The target is an HTH deoR-type domain-containing protein from Enterococcus, possibly a single domain of it.

Target sequence: MKVVIGGRIGMIENYIEKEIMRQVKLTEYLYECKKLVISDVAKRLDVSFNTIKRDFDRLVFQLEDYIVSYEITKTHMTVWFDTIYTRYDLIKQIYSYSKF

Starting minibinder sequence: PSPETRREVARLLAEARSLKRRVERWMRAGGGSPYDTPGDLEREAARILRAAREALAALERRSRPPSPAERELIANARRVVNISAYLLEFLRQ

A model of the two together, with the target as the first chain:
């Protein structure tokens, strides 16, 4: 559902774009590296540790059908993606939830 | 872990995945599916979430470290909780 509220539309879209780009970056990091140190990712993306953990939970929800397995510990997160899917397939799925 | 518990966790995971695909279809079709009303989808997500939490609580009730097989079941039950909780939150917006 799209909400139209004067100047607030611009702020909502900008916030959504930032969340989407963070989600895309996290997905790309996991695709390339498989295993990440959570604190390093939080620092690189300039967000809190808890924000990255919430991003991970959302990522594995959105990409459930593309993931063989995943693990998250107090310090690391790991995702094994199904090898039949490309980076493009994963990013396309992320954008399908944003509708932008 | 008992064969019954393994089957239940597997069933819940399959149900959660099926529900996710049905919710995604509803999203893409603009919520117009006559077979999947938002209310029915929400009730199903809530049912799966409750069952997954109960299974997880039962698996985690032990005071000793879980075996590798128990860890795998706990991980899968948590996966079901994650899927169903996100679906429920999404449907209640």
């Amino acid at each position: 559902m799209k909400v139209v509220i004067g100047g607030r539309i611009g702020m909502i879209e900008n916030y959504i774009e930032k969340e989407i780009m963070r989600q895309v970056k996290l997905t790309e990091y996991l695709y390339e590296c498989k295993k990440l140190v959570i604190s390093d990712v939080a620092k690189r993306l300039d967000v809190s540790f808890n924000t990255i953990k919430r991003d991970f939970d959302r990522l594995v929800f959105q990409l459930e059908d593309y993931i063989v397995s995943y693990e998250i510990t107090k310090t690391h997160m790991t995702v094994w993606f199904d090898t039949i899917y490309t980076r493009y397939d994963l990013i396309k799925q992320i954008y399908s939830y944003s509708k932008f | 872990p008992s064969p019954e518990t393994r089957r239940e966790v597997a069933r819940l995971l399959a149900e959660a995945r099926s529900l996710k695909r049905r919710v995604e279809r509803w999203m893409r079709a603009g919520g117009g599916s006559p077979y999947d009303t938002p209310g029915d989808l929400e009730r199903e997500a809530a049912r799966i979430l409750r069952a997954a939490r109960e299974a997880l609580a039962a698996l985690e009730r032990r005071s000793r470290p879980p075996s590798p097989a128990e860890r795998e079941l706990i991980a899968n039950a948590r996966r079901v909780v994650n899927i169903s909780a996100y679906l429920l939150e999404f449907l209640r917006q």

All structures and effects described here are model predictions, and none has been tested by experiment.

The first step combines R21Y and N82R. In the starting binder, R21 on helix 1 forms a salt bridge with target D65, and N82 on helix 3 hydrogen-bonds to the backbone of target D57. The interface after these mutations is plausibly far less stable, and the starting design remains the incumbent, the best so far. No reliable complex emerges. Tyrosine cannot reproduce the charge pair, and arginine may fit poorly here, but the effects cannot be separated.

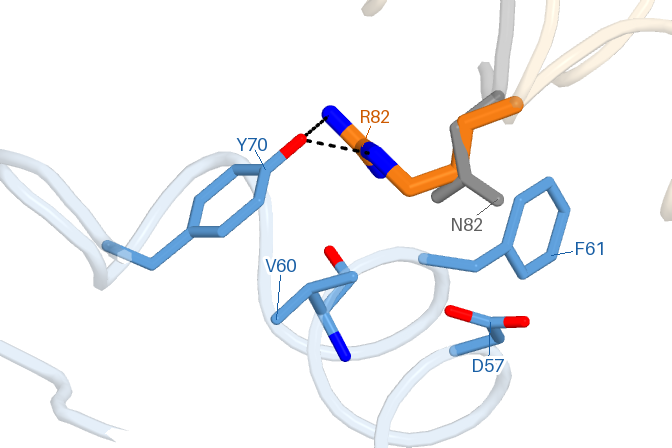
N82R beside target D57, V60, F61 and Y70, with the old side chain gray, the new one orange and target residues blue. Here and below, any dashes link polar atoms that lie close in one sampled model; only those that persist from model to model count as bonds in the text.

Next come E72Q and F90D, at helix 3 positions that make no lasting contact with the target. The variant shows a predicted affinity gain and becomes the incumbent. Q72 remains unengaged, whereas D90 forms a salt bridge with target R58 and touches target F100. A carboxylate facing a basic residue is the likelier explanation, although E72Q may contribute.

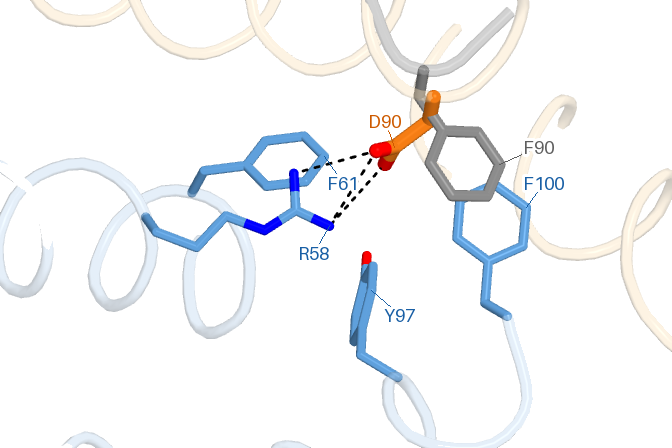
F90D with target R58, F61, Y97 and F100.

N76Q and Y86V also lie on helix 3. Binder N76 has no persistent partner, while Y86 lies against target D57, R58 and F61. The pair is predicted to strengthen binding greatly, and both mutations are carried forward. Q76 makes no contact, and V86 retains only F61. Binder E89 gains salt bridges with target R54 and R58, while binder K20 draws away from target Q62 and E64. Removing the bulky ring may let the acidic end of helix 3 approach the arginines, though Y86V is not tested alone.

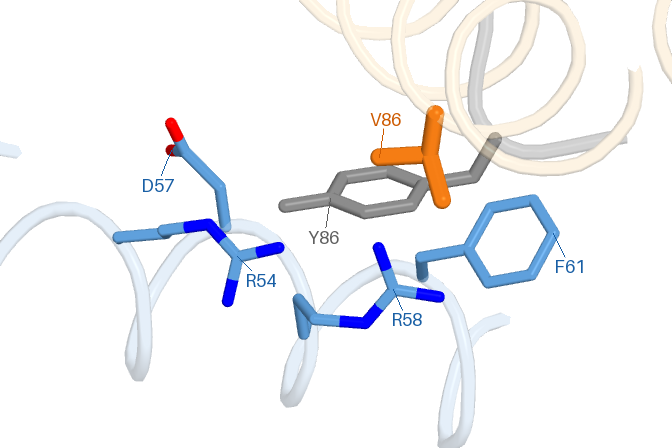
Y86V with target R54, D57, R58 and F61.

The following step pairs I83A with D90E. On helix 3, I83 rests against target E64 and D90 bridges to target R58. These mutations make predicted binding much weaker, and the model cannot place the variant with certainty. Alanine gives up nonpolar surface, and glutamate keeps the charge but extends it by one carbon, so either packing or salt-bridge geometry could be at fault.

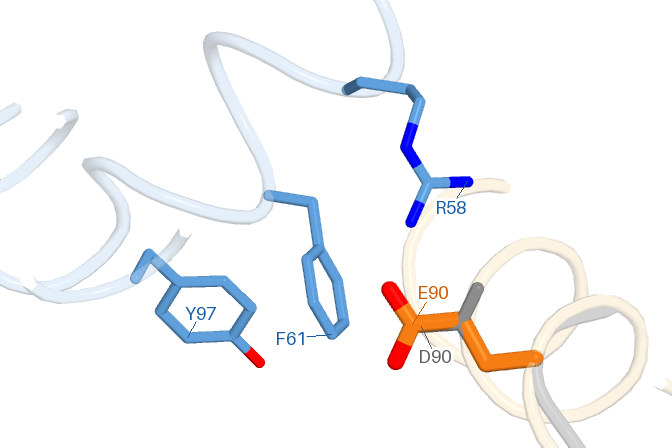
D90E overlaid on the incumbent's pose, with target R58, F61 and Y97.

R28L and V86F alter a helix 1 residue that touches target F100 and a helix 3 residue that touches target F61. After these mutations, the predicted affinity is lower. L28 contacts target S96 and F100, and F86 contacts target D57, R58 and F61. However, binder E89 loses its bridge to target R58, binder R79 its hydrogen bond to the target I67 backbone, and binder I83 its contact with target E64. A ring at 86 may again displace helix 3, suggesting that extra local contact can cost better interactions elsewhere.

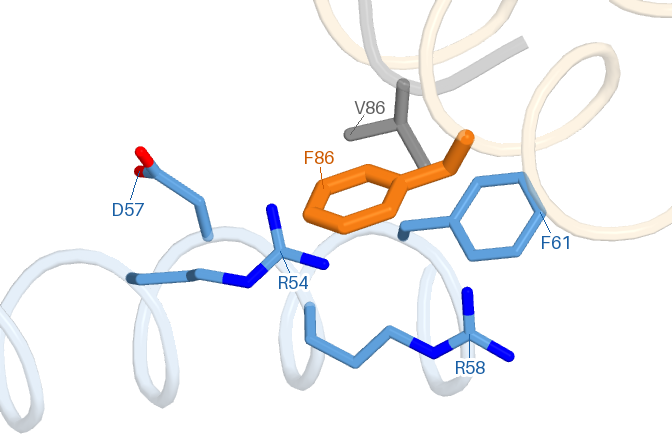
V86F with target R54, D57, R58 and F61.

R28M is then combined with N82H, changing the binder's contact with target F100 and its hydrogen bond to the target D57 backbone. The resulting interface is plausibly far less stable, with no dependable binding geometry. A rigid imidazole may not reproduce the hydrogen bond of the amide, though the loss of charge at 28 could also matter.

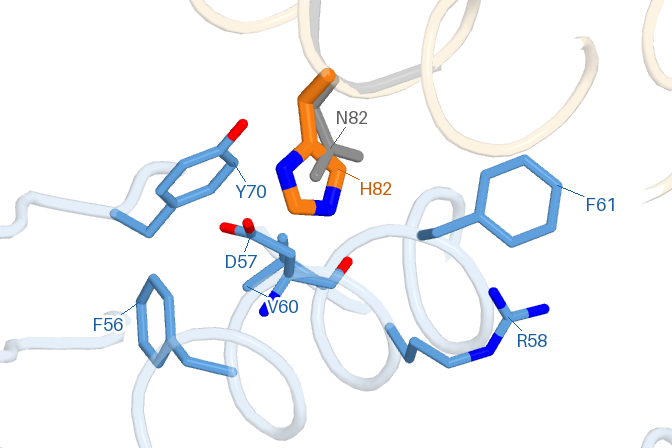
N82H overlaid on the incumbent's pose, with target F56, D57, R58, V60, F61 and Y70.

R17T and E89Q each neutralize a binder charge: R17 on helix 1 pairs with target E64, and E89 on helix 3 with target R54 and R58. The prediction is a large affinity loss, and the binding mode is unresolved. Glutamine nearly preserves the shape of glutamate, and threonine is short and uncharged, so lost electrostatic attraction at one or both sites is a reasonable inference.

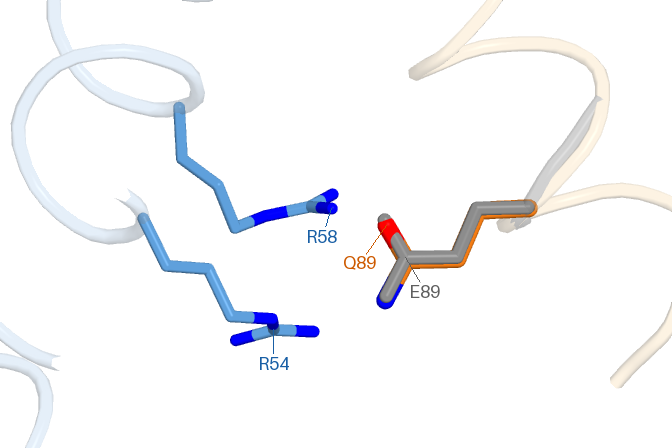
E89Q overlaid on the incumbent's pose, with target R54 and R58.

In R17D with R78F, the partner of target E64 reverses its charge, and a helix 3 arginine that only grazes target Y70 becomes aromatic. The pair is expected to weaken binding severely. No credible complex is obtained, so there is no evidence of ring stacking with Y70. Aspartate would probably repel E64, and both substitutions at 17 are consistent with a preference for positive charge there.

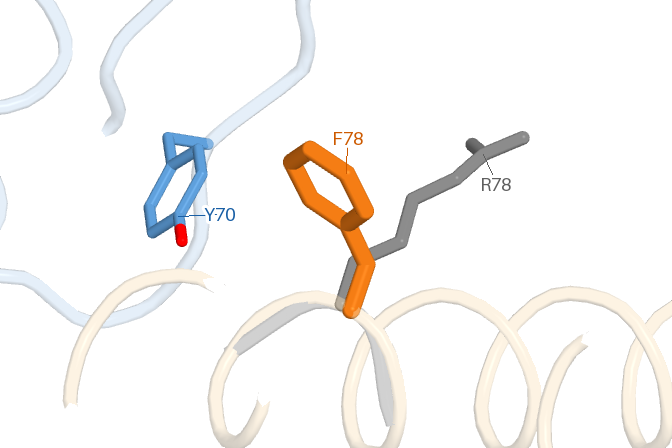
R78F overlaid on the incumbent's pose, with target Y70.

R79L and D90V put hydrophobic residues at two charged helix 3 positions. Binder R79 bridges to target E64 and hydrogen-bonds to the target I67 backbone, while D90 pairs with target R58. The mutations make modelled binding far weaker and leave the arrangement of the chains uncertain. Neither replacement can sustain those polar interactions, but which loss matters is unknown.

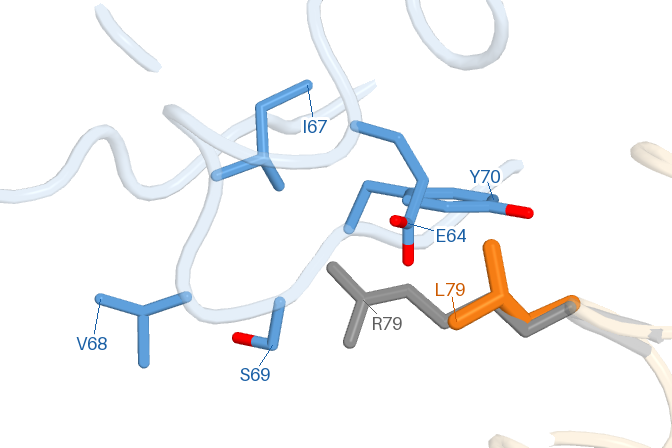
R79L overlaid on the incumbent's pose, with target E64, I67, V68, S69 and Y70.

The adjacent mutations R78Y and R79M replace the binder arginine that brushes target Y70 and the one that engages target E64 and I67. After this step, the expected affinity is much lower, and the model settles on no placement. Both aromatic substitutions at 78 thus accompany large losses, perhaps through crowding near Y70, although each has a second mutation alongside it.

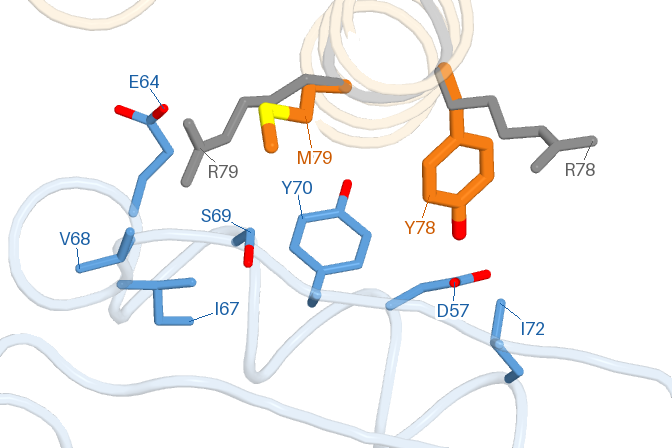
R79M and R78Y overlaid on the incumbent's pose, with target D57, E64, I67, V68, S69, Y70 and I72.

N82L and L87N exchange polar and nonpolar character along helix 3, where N82 bonds to the target D57 backbone and L87 leans on target F61. The interface is plausibly much less stable, and no trustworthy structure results. Each mutation appears mismatched to its surroundings: leucine offers no side-chain hydrogen bond, and asparagine is a poor cover for an aromatic ring.

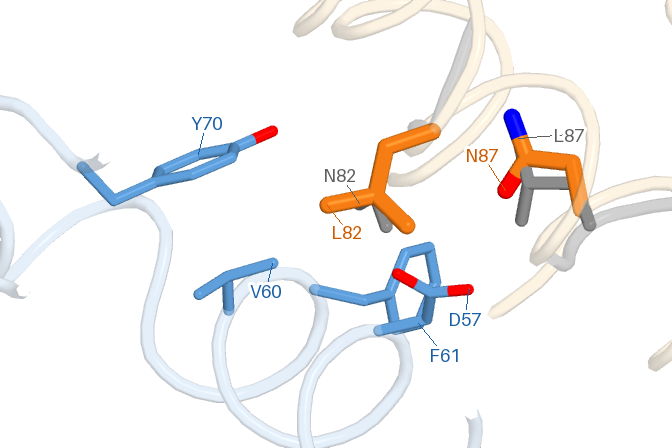
N82L and L87N overlaid on the incumbent's pose, with target D57, V60, F61 and Y70.

Another step joins R28E, at the binder's contact with target F100, to I83V, at its contact with target E64. The variant suffers a large predicted affinity loss and has no well-defined bound position. Valine removes only one carbon, so the known contacts scarcely explain so large an effect. Position 83 may need its full length, or charge reversal at 28 may be responsible.

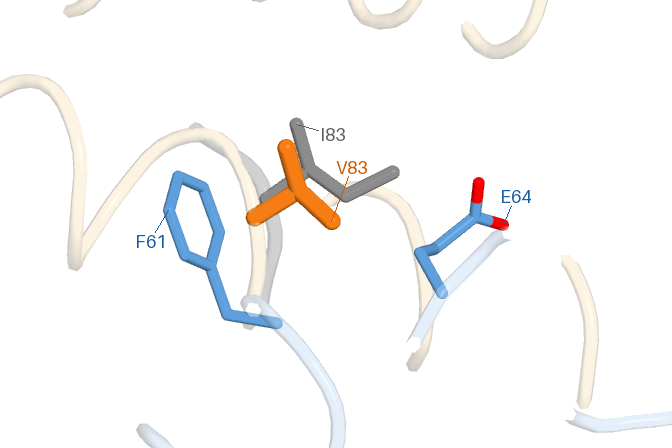
I83V overlaid on the incumbent's pose, with target F61 and E64.

E44D shortens a helix 2 residue with no regular target contact, and N82E changes the amide bonded to the target D57 backbone. Together they are predicted to weaken binding sharply, and the docking is unreliable. N82E is the more probable cause, since a carboxylate cannot donate a hydrogen bond and would lie near the acidic D57.

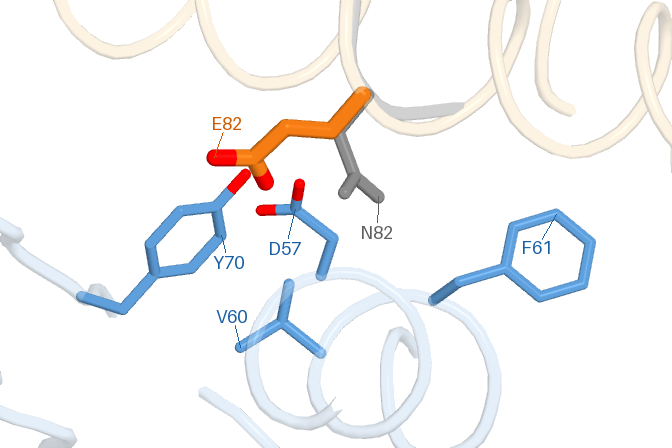
N82E overlaid on the incumbent's pose, with target D57, V60, F61 and Y70.

R79H is next paired with N82R, replacing the binder residues that engage target E64 and I67 and the target D57 backbone. These mutations make computed binding essentially no different, and the incumbent stays. H79 touches and hydrogen-bonds to target E64 and Y70, while R82 bridges to target D57 and hydrogen-bonds to Y70. Binder K20 gains a salt bridge with E64, and binder I83 shifts from E64 to target F61. The new network apparently compensates for the old. Arginine at 82 can therefore be accommodated, and the first step's loss may reflect R21Y or the different background.

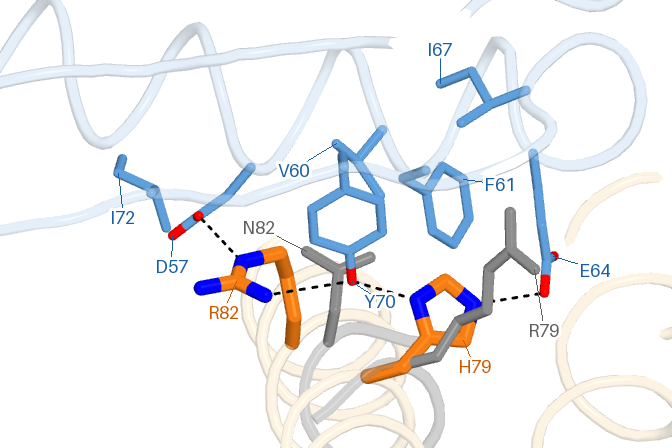
R79H and N82R with target D57, V60, F61, E64, I67, Y70 and I72.

E24A and R79M act on separate helices. Binder E24, on helix 1, hydrogen-bonds to target Y97, and R79 holds target E64 and the I67 backbone. After these mutations, the predicted affinity is higher, and the variant becomes the incumbent. A24 has no lasting contact, but M79 nestles against target V60, E64 and I67. Binder K20 picks up a salt bridge with E64, binder A75 meets target S69, and the binder R78 backbone hydrogen-bonds to target Y70. Flexible methionine seems to suit this partly hydrophobic patch while lysine takes over the charge pairing. E24A may also relieve repulsion from target D65, which lies near E24 in the starting design. The earlier loss with R79M thus probably reflects R78Y or the retained E24.

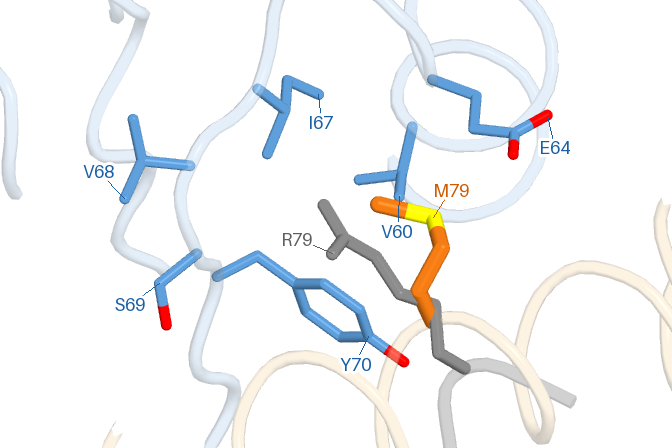
R79M with target V60, E64, I67, V68, S69 and Y70.

K20W and N82Y introduce two large aromatic residues. Binder K20 touches target F61, bonds to its backbone and bridges to target E64. Binder N82 now bonds to the backbones of target D57 and F61 and lies against target V60, F61 and Y70. The mutated interface is plausibly far less stable, and the model finds no convincing complex. Both rings may disrupt closely fitted polar interactions.

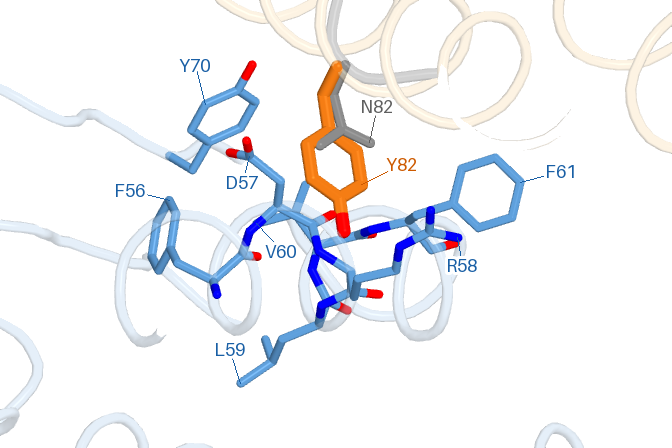
N82Y overlaid on the incumbent's pose, with target F56, D57, R58, L59, V60, F61 and Y70.

The best design overall carries E24A, E72Q, N76Q, R79M, Y86V and F90D. Its interface is modelled with confidence, and it is predicted to bind far better than the starting design.

Final sequence: PSPETRREVARLLAEARSLKRRVARWMRAGGGSPYDTPGDLEREAARILRAAREALAALERRSRPPSPAERQLIAQARMVVNISAVLLEDLRQ

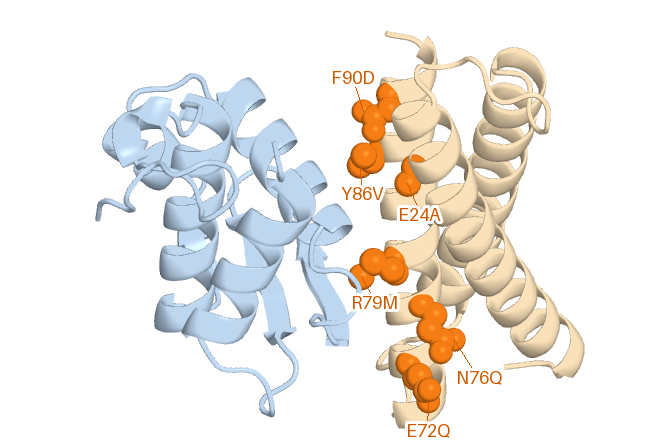
The whole final complex, with the target pale blue, the binder pale orange and side chains that differ from the start as orange spheres.

The predictions favor a binder whose helix 3 carries most of the interface, supported by helix 1. Acidic binder residues E89 and D90 meet the target's basic R54 and R58 patch, and basic binder residues R17 and K20 pair with target E64. Between these charged sites, compact V86 and hydrophobic L87 cover target F61, I83 rests on E64, and M79 fits against target V60 and I67. Binder position 82 favors a hydrogen-bond donor, with asparagine retained and arginine tolerated alongside H79, while binder A75 and R78 extend the interface to target S69 and Y70.

Because every mutation comes in a pair, the cautions are provisional. The predictions discourage aromatic residues at binder positions 20, 78, 82 and 86, acidic or purely hydrophobic residues at 82, a shorter side chain at 83, a polar one at 87, replacement of R28 or D90, and loss of charge at 17 or 89.